# Side-chain substitutions in a nanobody against holo-[acyl-carrier-protein] synthase

The target, bacterial holo-[acyl-carrier-protein] synthase: MICGLGIDLVEISRIEQMLARWPERFVQRVFTPEEIALCESRGNRAAAFAARFAAKEAFSKALGTGVDKNFSWKDFAVHNHENGRPQPALSSRLAKRLQGTAVHVSLSHSDHYATAVVILEKTAWKI

The starting nanobody (numbered sequentially, not by an antibody scheme): EVQLQESGGGLVQAGGSLRLSCAASGSNISDYYMGWYRQAPGKQREVVAVIDSSGRAKYVDSVKGRFTISRDNAKNTVYLQMNSLKPEDTAVYYCNVVTNGYIVYDEWGKGTLVTVSS

Predicted starting complex, target first:
């Protein structure tokens, strides 16, 4: 049963400006070390950061259906599977609150915008 | 902050047994679903056994009948009894909360190395 859904759309140029103006403070406050490494390795680093920024916003919106406090930027991150596909990565603090919940994420971007969708799904525990 | 400390690993011959422990400090884990994970060299960390807050357990097929997860909430500790060990069980073993469709990126212990020789 779907229990949360969020979408966000981010202008890549906004992220470019934040990266240029606050290269350490913005990056270190919002992104995990693994996210930073992944984004810095991409040809279009601003788009990679923008997509992950959008994912964090989308996740916050998905949670905001009745609960919307104590979300930190780093609590929800997007890493990569071995095959390069996006992999949601959560802080232990957030994972404990989402016990019994599956997390799905999808990212996309164009030349000017990045977007993310997050779905939260209550499901029977599968191993 | 919770801290997880895995212990009980070592070198054992195939067919042997080991008992792993995961002691938690800094927070009570009795209400959480806990899991044992393992990571072989060059591979992703994978779950092998999970236990819910009431003590019900589930296992991946490759360890069913050989591994038993248990918990002692009074000691804030989770265990993994590993019997009939095989060389393919060789890995660093970790404990953490159970996840679905995501990984946990923090609060991992150092793990405990299990080496199974043929």
């Amino acid at each position: 049963m779907i229990c949360g859904l969020g979408i966000d759309l981010v202008e890549i140029s906004r992220i470019e400006q934040m990266l240029a103006r606050w290269p350490e403070r913005f990056v270190q406050r919002v992104f995990t070390p693994e996210e930073i490494a992944l984004c810095e390795s991409r040809g279009n680093r601003a788009a990679a950061f923008a997509a992950r920024f959008a994912a964090k916003e989308a996740f916050s919106k998905a949670l905001g259906t009745g609960v919307d406090k104590n979300f930190s930027w780093k609590d929800f991150a997007v890493h990569n599977h071995e095959n390069g596909r996006p992999q949601p990565a959560l802080s232990s603090r957030l994972a404990k609150r989402l016990q019994g919940t599956a997390v799905h994420v999808s990212l996309s971007h164009s030349d000017h915008y990045a977007t993310a969708v997050v779905i939260l799904e209550k499901t029977a525990w599968k191993i | 902050e919770v801290q997880l400390q895995e212990s009980g690993g070592g070198l054992v011959q195939a067919g042997g047994s080991l008992r792993l422990s995961c002691a938690a400090s800094g927070s009570n884990i009795s209400d959480y679903y806990m899991g044992w994970y393992r990571q072989a060299p060059g591979k992703q960390r994978e779950v092998v056994a999970v236990i819910d807050s009431s003590g019900r357990a589930k296992y991946v097929d490759s360890v069913k009948g050989r591994f038993t997860i248990s918990r002692d909430n009074a000691k804030n500790t989770v265990y993994l009894q590993m019997n009939s060990l095989k060389p393919e069980d060789t890995a660093v073993y970790y404990c953490n909360v159970v996840t679905n469709g995501y990984i946990v990126y923090d609060e991992w212990g150092k793990g405990t190395l299990v080496t199974v020789s043929s």

All structures and binding effects described here were predicted by computation, and none was measured.

## The CDR3 loop and its neighbors

Round 1 introduced D106E in CDR3, and the variant was predicted to bind far worse than the starting design. The nanobody's Asp106 had rested against target Ser91 and hydrogen-bonded to the backbone of Ser92. With glutamate, the complex could not be modelled reliably. The charge was unchanged, so the extra methylene may have carried the carboxylate past its partner.

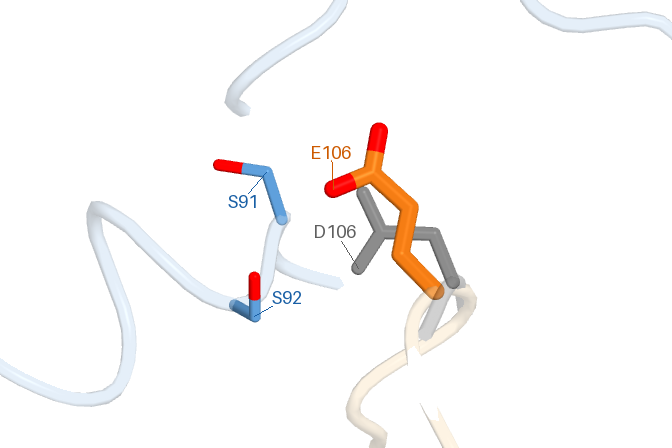
D106E beside target Ser91 and Ser92, with the old side chain in gray, the new one in orange and the target's residues in blue. Dashes in these pictures mark polar contacts in a single prediction; the discussion ignores those that don't recur across predictions.

Round 2 tested G101Y, also in CDR3, which was predicted to be strongly deleterious. The nanobody's Gly101 had only grazed target Pro88 and Val103, and the tyrosine variant had no dependable binding pose. Glycine fits tight spaces and adopts backbone angles that other residues resist, and either property could have mattered here.

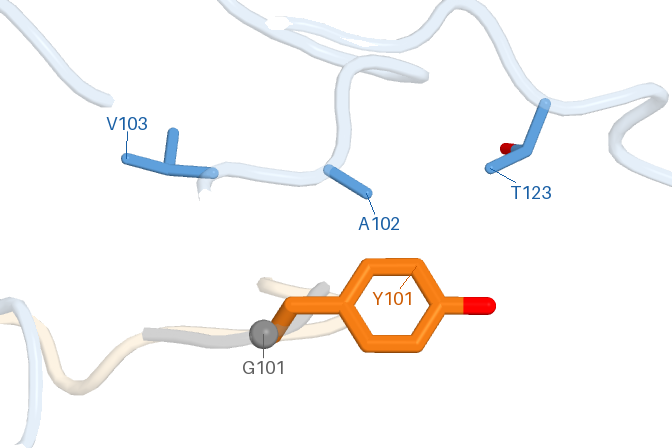
G101Y with target Ala102, Val103 and Thr123.

In round 3, D106N was far inferior by the score. Asparagine is about the size of aspartate, yet the model no longer placed the nanobody with confidence. Together with round 1, this suggested that the site beside target Ser91 and Ser92 favored both short reach and negative charge.

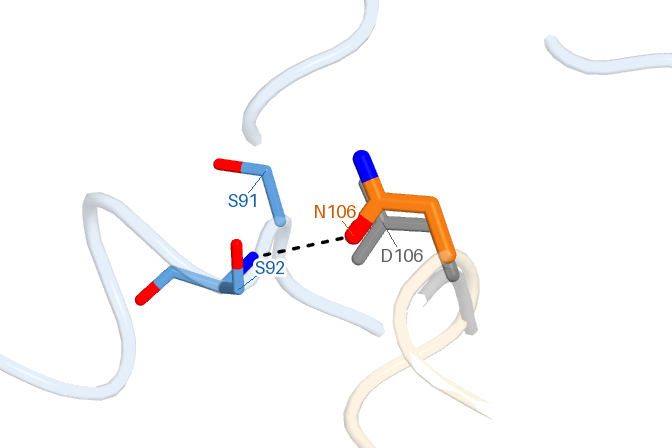
D106N next to target Ser91 and Ser92.

Round 4 combined D31K/V98L, in CDR1 and CDR3, and the pair was predicted to be neutral. The nanobody's Asp31 had made a backbone hydrogen bond to target Gln99, whereas Lys31 found no consistent partner. Leu98 lay against target Trp125, as valine had. The bond at position 31 appeared dispensable, although opposing effects could have cancelled. The starting design remained the current lead.

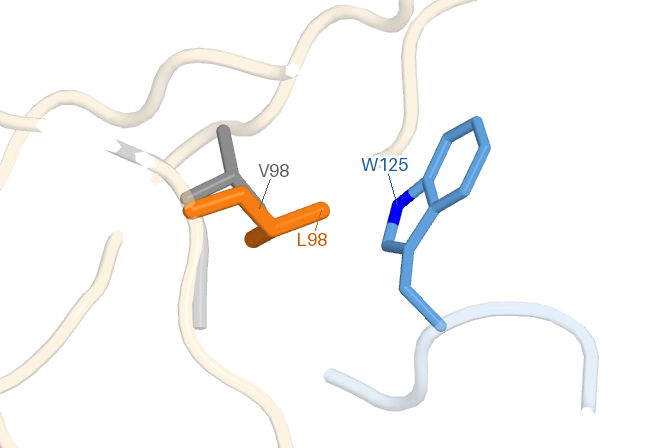
V98L and target Trp125.

## The CDR3 segment along the target's strand

Round 5 made Y105S in CDR3, which was predicted to destabilize the complex severely. The nanobody's Tyr105 had contacted target Thr32, Lys74, Ala89, Leu90 and Ser91. It also hydrogen-bonded to the backbone of Lys74 and paired its main chain with that of Leu90, in a target strand. The serine variant gave no trustworthy pose, perhaps because so small and polar a side chain left this surface uncovered.

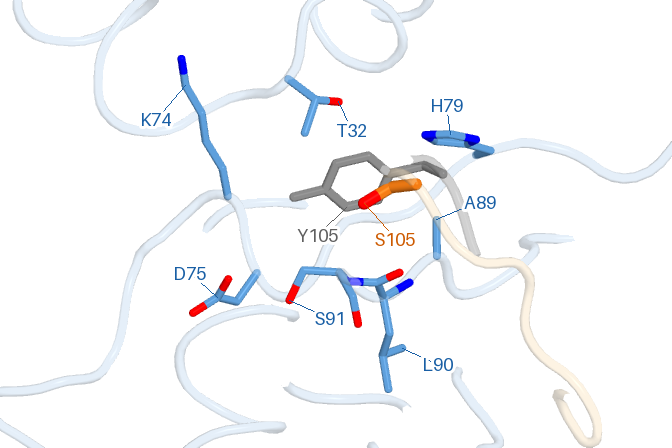
Y105S among target Thr32, Lys74, Asp75, His79, Ala89, Leu90 and Ser91.

Round 6 paired Y105M/D106E, and predicted binding was much worse. The nanobody's Met105 kept the main-chain pairing and the contacts with target Ala89 through Ser91, but exchanged Thr32 and Lys74 for Asp75. Glu106 still bonded to the backbone of target Ser92, so simple overreach could not fully explain its behavior, though it lost Ser91. Elsewhere, framework Gln44 let go of target Glu82. Because D106E had already fared badly alone, methionine's share was unclear.

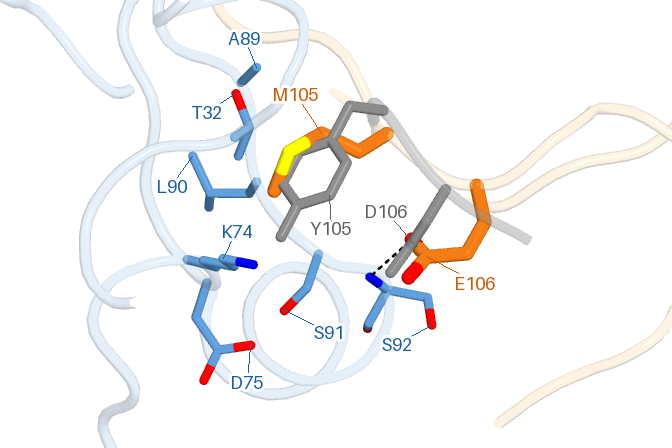
Y105M/D106E with target Thr32, Lys74, Asp75 and Ala89 through Ser92.

Round 7 brought Y102H/Y105V, both in CDR3, and scored far below the current lead. The nanobody's Tyr102 had covered a nonpolar patch of target Pro88, Leu90, Ala95 and Val103. The smaller, more polar histidine lost Ala95 but added a hydrogen bond to the Val103 backbone. The nanobody's Val105 retained the strand pairing without reaching target Thr32 or Lys74, and its Asp31, Gln44 and Val50 also lost contacts. Reduced nonpolar coverage was a plausible cause, but the substitutions could not be separated.

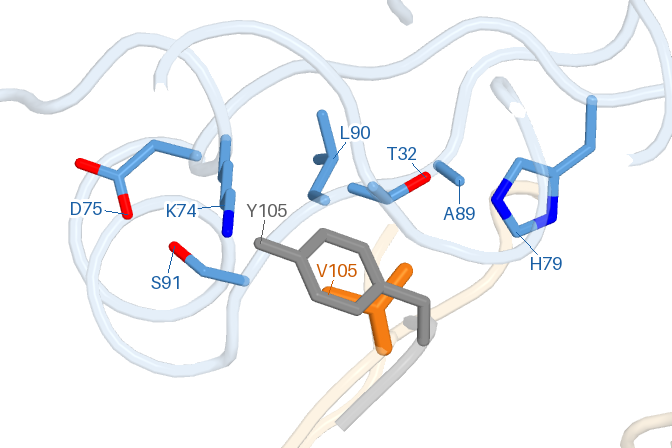
Y105V near target Thr32, Lys74, Ala89, Leu90 and Ser91.

In round 8, the CDR3 pair T99I/Y105Q was predicted to be highly deleterious. The nanobody's Thr99 had made only glancing contact with target Trp125, and the variant's placement was too uncertain to read. Glutamine's polar amide may have suited the surface around target Ala89 and Leu90 poorly, or the bulkier isoleucine may have disturbed the loop.

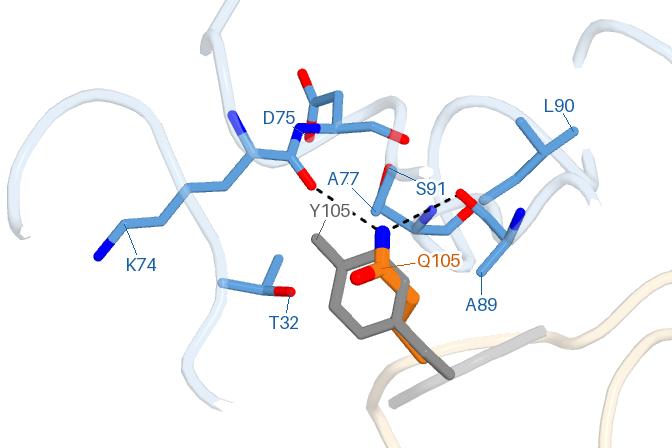
Y105Q with target Thr32, Lys74, Asp75, Ala77 and Ala89 through Ser91.

Round 9 tried D31T/Y105K, for which the model predicted much weaker binding. In CDR1, Thr31 did not maintain the bond to target Gln99. The nanobody's Lys105 preserved the hydrogen bonds to target Lys74 and Leu90 and reached Asp75, but lost Ala89. Framework Gln44 again lost its bond to target Glu82. Retaining the hydrogen bonds at position 105 was not enough, possibly because a charged side chain is costly to bury there. The starting design stayed in place.

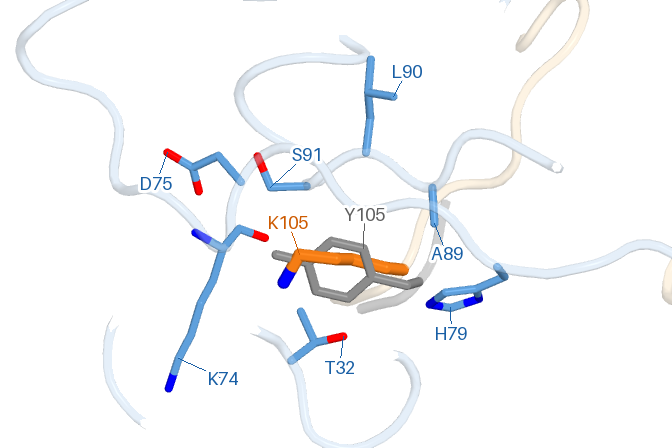
Y105K among target Thr32, Lys74, Asp75, His79 and Ala89 through Ser91.

## The target's C-terminal tail and the nearby surface

Round 10 joined K58D/Y102I and was plainly inferior by the score. In CDR2, Lys58 had hydrogen-bonded to the backbone of target Trp125 and leaned on Ile127, while Asp58 only bonded to the Ile127 backbone. The nanobody's Ile102 stayed on the nonpolar patch, trading target Ala95 for Ala102. The nanobody's Val97 and Thr99 gained contacts, but main-chain bonds were lost between its Asn100 and target Val103, and between its Ile103 and target Pro88. The cost may have come from looser backbone pairing or from the charge reversal beside the tail.

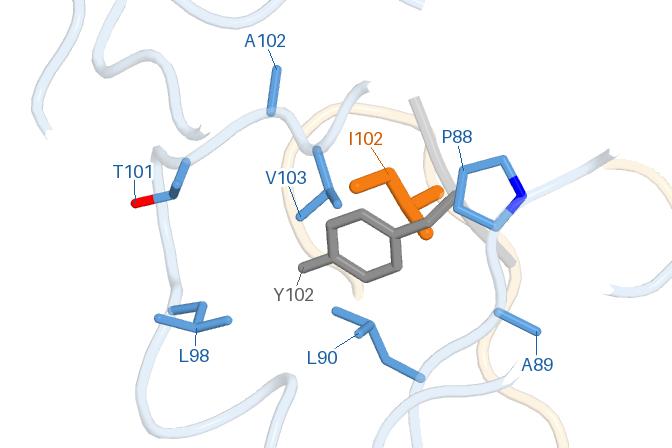
Y102I with target Pro88, Ala89, Leu90, Leu98 and Thr101 through Val103.

Round 11 made V98A/N100G in CDR3, and the pair was predicted to bind worse. The nanobody's Val98 had touched target Trp125, while Asn100 had contacted target Ala102 and paired with the Val103 backbone. The variant adopted a different pose, in which Ala98 merely brushed target Gly100, and the new glycine lay loosely near target Ala95 and Gln99. Trimming both side chains may have left the loop less well anchored.

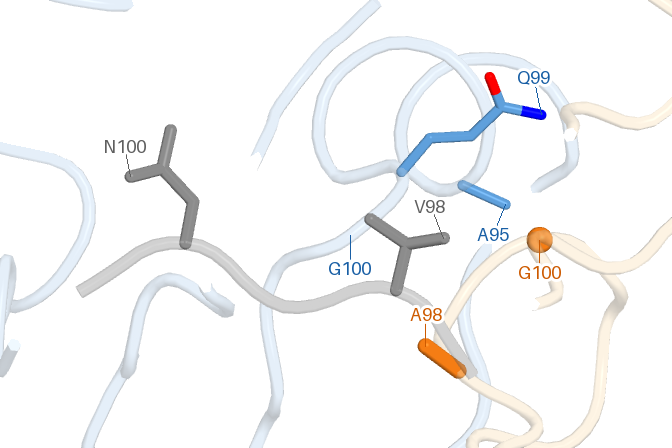
V98A/N100G with target Ala95, Gln99 and Gly100, the old binder laid onto the new pose.

Round 12 tested V98A alone, which was predicted to stabilize the complex greatly and became the current lead. Alanine made only light contact with target Trp125, so the gains appeared elsewhere. The nanobody's Tyr33 reached target Gly100, and its Asn100 hydrogen-bonded to the backbone of target Lys126, although Asp31 lost its bond to target Gln99. A smaller side chain may have let the tail settle closer to the loop. The comparison also pointed to N100G as the liability in round 11.

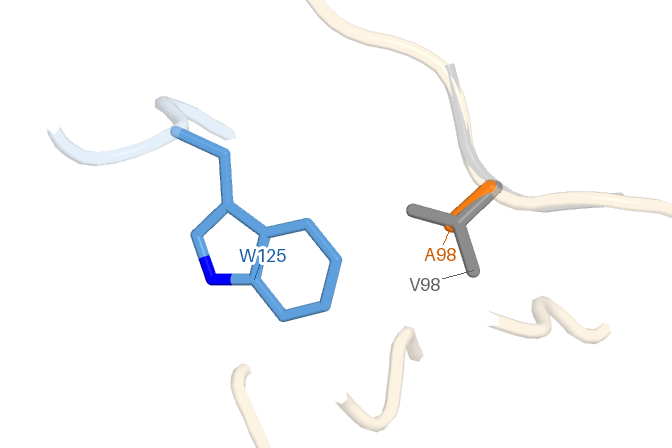
V98A beside target Trp125.

In round 13, Y33L/N96R was added to the Ala98 design, and predicted binding fell sharply. Tyr33 in CDR1 had contacted target Gln99, Gly100 and Trp125 and made a backbone hydrogen bond to Gln99. Asn96, at the base of CDR3, had scarcely met target Ser92. No convincing complex emerged. Losing the broad aromatic ring or accommodating a long, charged arginine could each have been responsible.

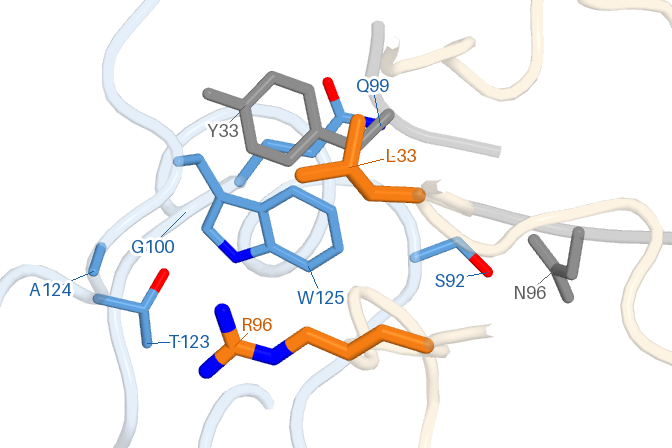
Y33L/N96R with target Ser92, Gln99, Gly100 and Thr123 through Trp125.

Round 14 applied K58R/I103V, in CDR2 and CDR3, and this conservative pair was far inferior to the current lead by the score. The nanobody's Arg58 kept lysine's interactions with target Trp125 and Ile127. Its Val103, like the isoleucine before it, lay against target Gln87 and Ala89 and paired with the backbones of Pro88 and Leu90. The unchanged contacts did not explain the drop.

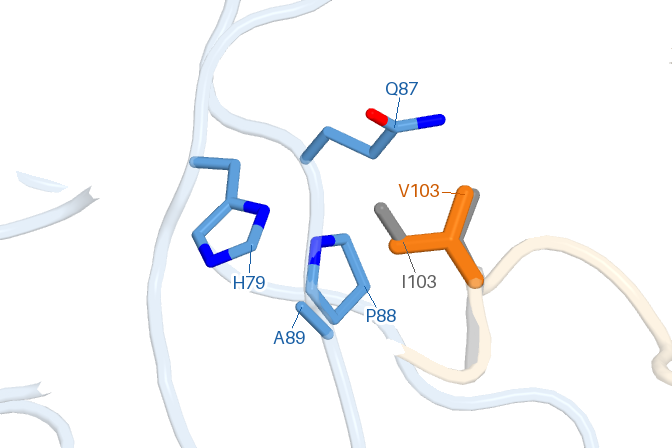
I103V against target His79, Gln87, Pro88 and Ala89.

## CDR1 and the strand-facing side of CDR3

Round 15 placed Y105M alone in the current lead, where it was predicted to be strongly deleterious. In this design the nanobody's Tyr105 reached target His79 as well as its earlier partners. With methionine, the binding pose became uncertain. Hydrophobicity alone therefore seemed insufficient, and a flexible, unbranched chain may have supported this stretch of CDR3 poorly.

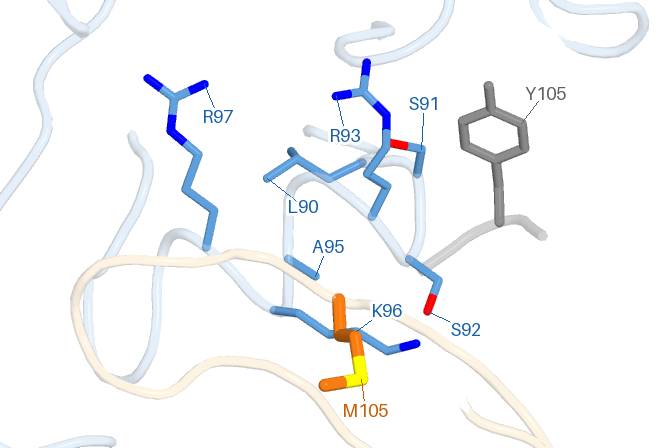
Y105M with target Leu90 through Arg93 and Ala95 through Arg97, the variant laid onto the earlier design's pose.

Round 16 combined Y32I/Y105L, which was predicted to bind better and became the current lead. In CDR1, Ile32 kept tyrosine's contact with target Lys96 but not with Gln99. The nanobody's Leu105 held target Ala89, Leu90 and Ser91 and the main-chain pairing, while giving up Thr32, Lys74 and His79.

Elsewhere, the nanobody's Asp31 regained its bond to target Gln99, and Val97 met target Ser92. Its Asn100 bonded to the backbone of target Thr123 but no longer to that of Val103, and its Tyr33 lost target Gly100. Tyrosine was thus not essential at position 105. Leucine may have offered a suitable branched shape, but valine had made the same contacts in round 7, and the gain could not be assigned to either substitution alone.

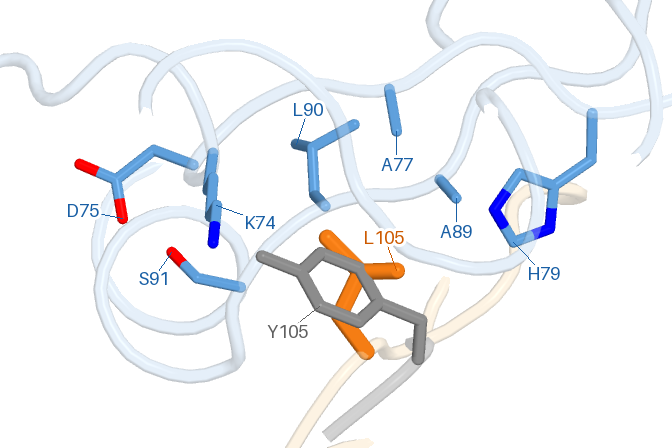
Y105L with target Lys74, Asp75, Ala77, His79 and Ala89 through Ser91.

## What the predictions favor at this interface

The best design overall carried Y32I/V98A/Y105L. It had a confidently modelled interface and was predicted to bind far better than the starting nanobody.

Its sequence: EVQLQESGGGLVQAGGSLRLSCAASGSNISDIYMGWYRQAPGKQREVVAVIDSSGRAKYVDSVKGRFTISRDNAKNTVYLQMNSLKPEDTAVYYCNVATNGYIVLDEWGKGTLVTVSS

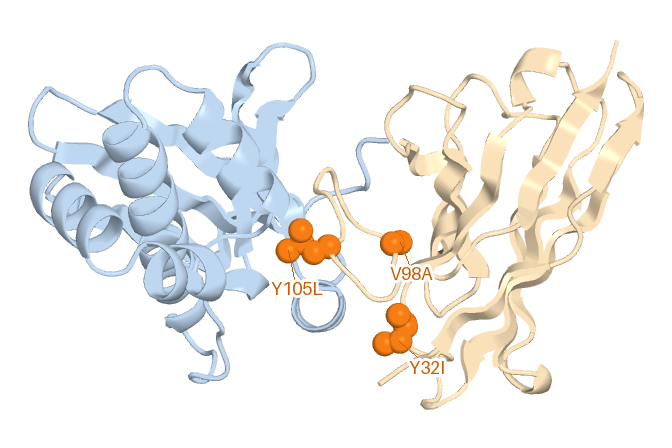
The final complex, with the target in pale blue, the nanobody in pale orange and the side chains that differ from the start as orange spheres.

The predictions favored a CDR3 that paired its backbone with target Pro88 and Leu90 through nanobody positions 103 and 105. Around this core they favored keeping Gly101, Tyr102 on the nonpolar patch, and Ile103, though the latter two were changed only in pairs. Position 105 accepted tyrosine, or leucine alongside Ile32. Serine and methionine scored badly alone, as did pairs containing valine, glutamine or lysine.

Near target Ser91 and Ser92, the short, acidic Asp106 was preferred over both glutamate and asparagine. The nanobody's neighboring Glu107, never varied, bonded to target Ser92 and formed a salt bridge with Lys96.

At the target's tail, the predictions favored a small alanine at nanobody position 98, the only benefit traced to a single substitution, together with Asn100 to hydrogen-bond to the tail's backbone. The nanobody's Tyr33, Lys58 and valines 47, 50 and 60 supplied the surface for target Trp125 and Ile127. The changes to avoid were glycine at 100, a bulky ring at 101, polar or charged side chains at 105, and even conservative replacements at 106.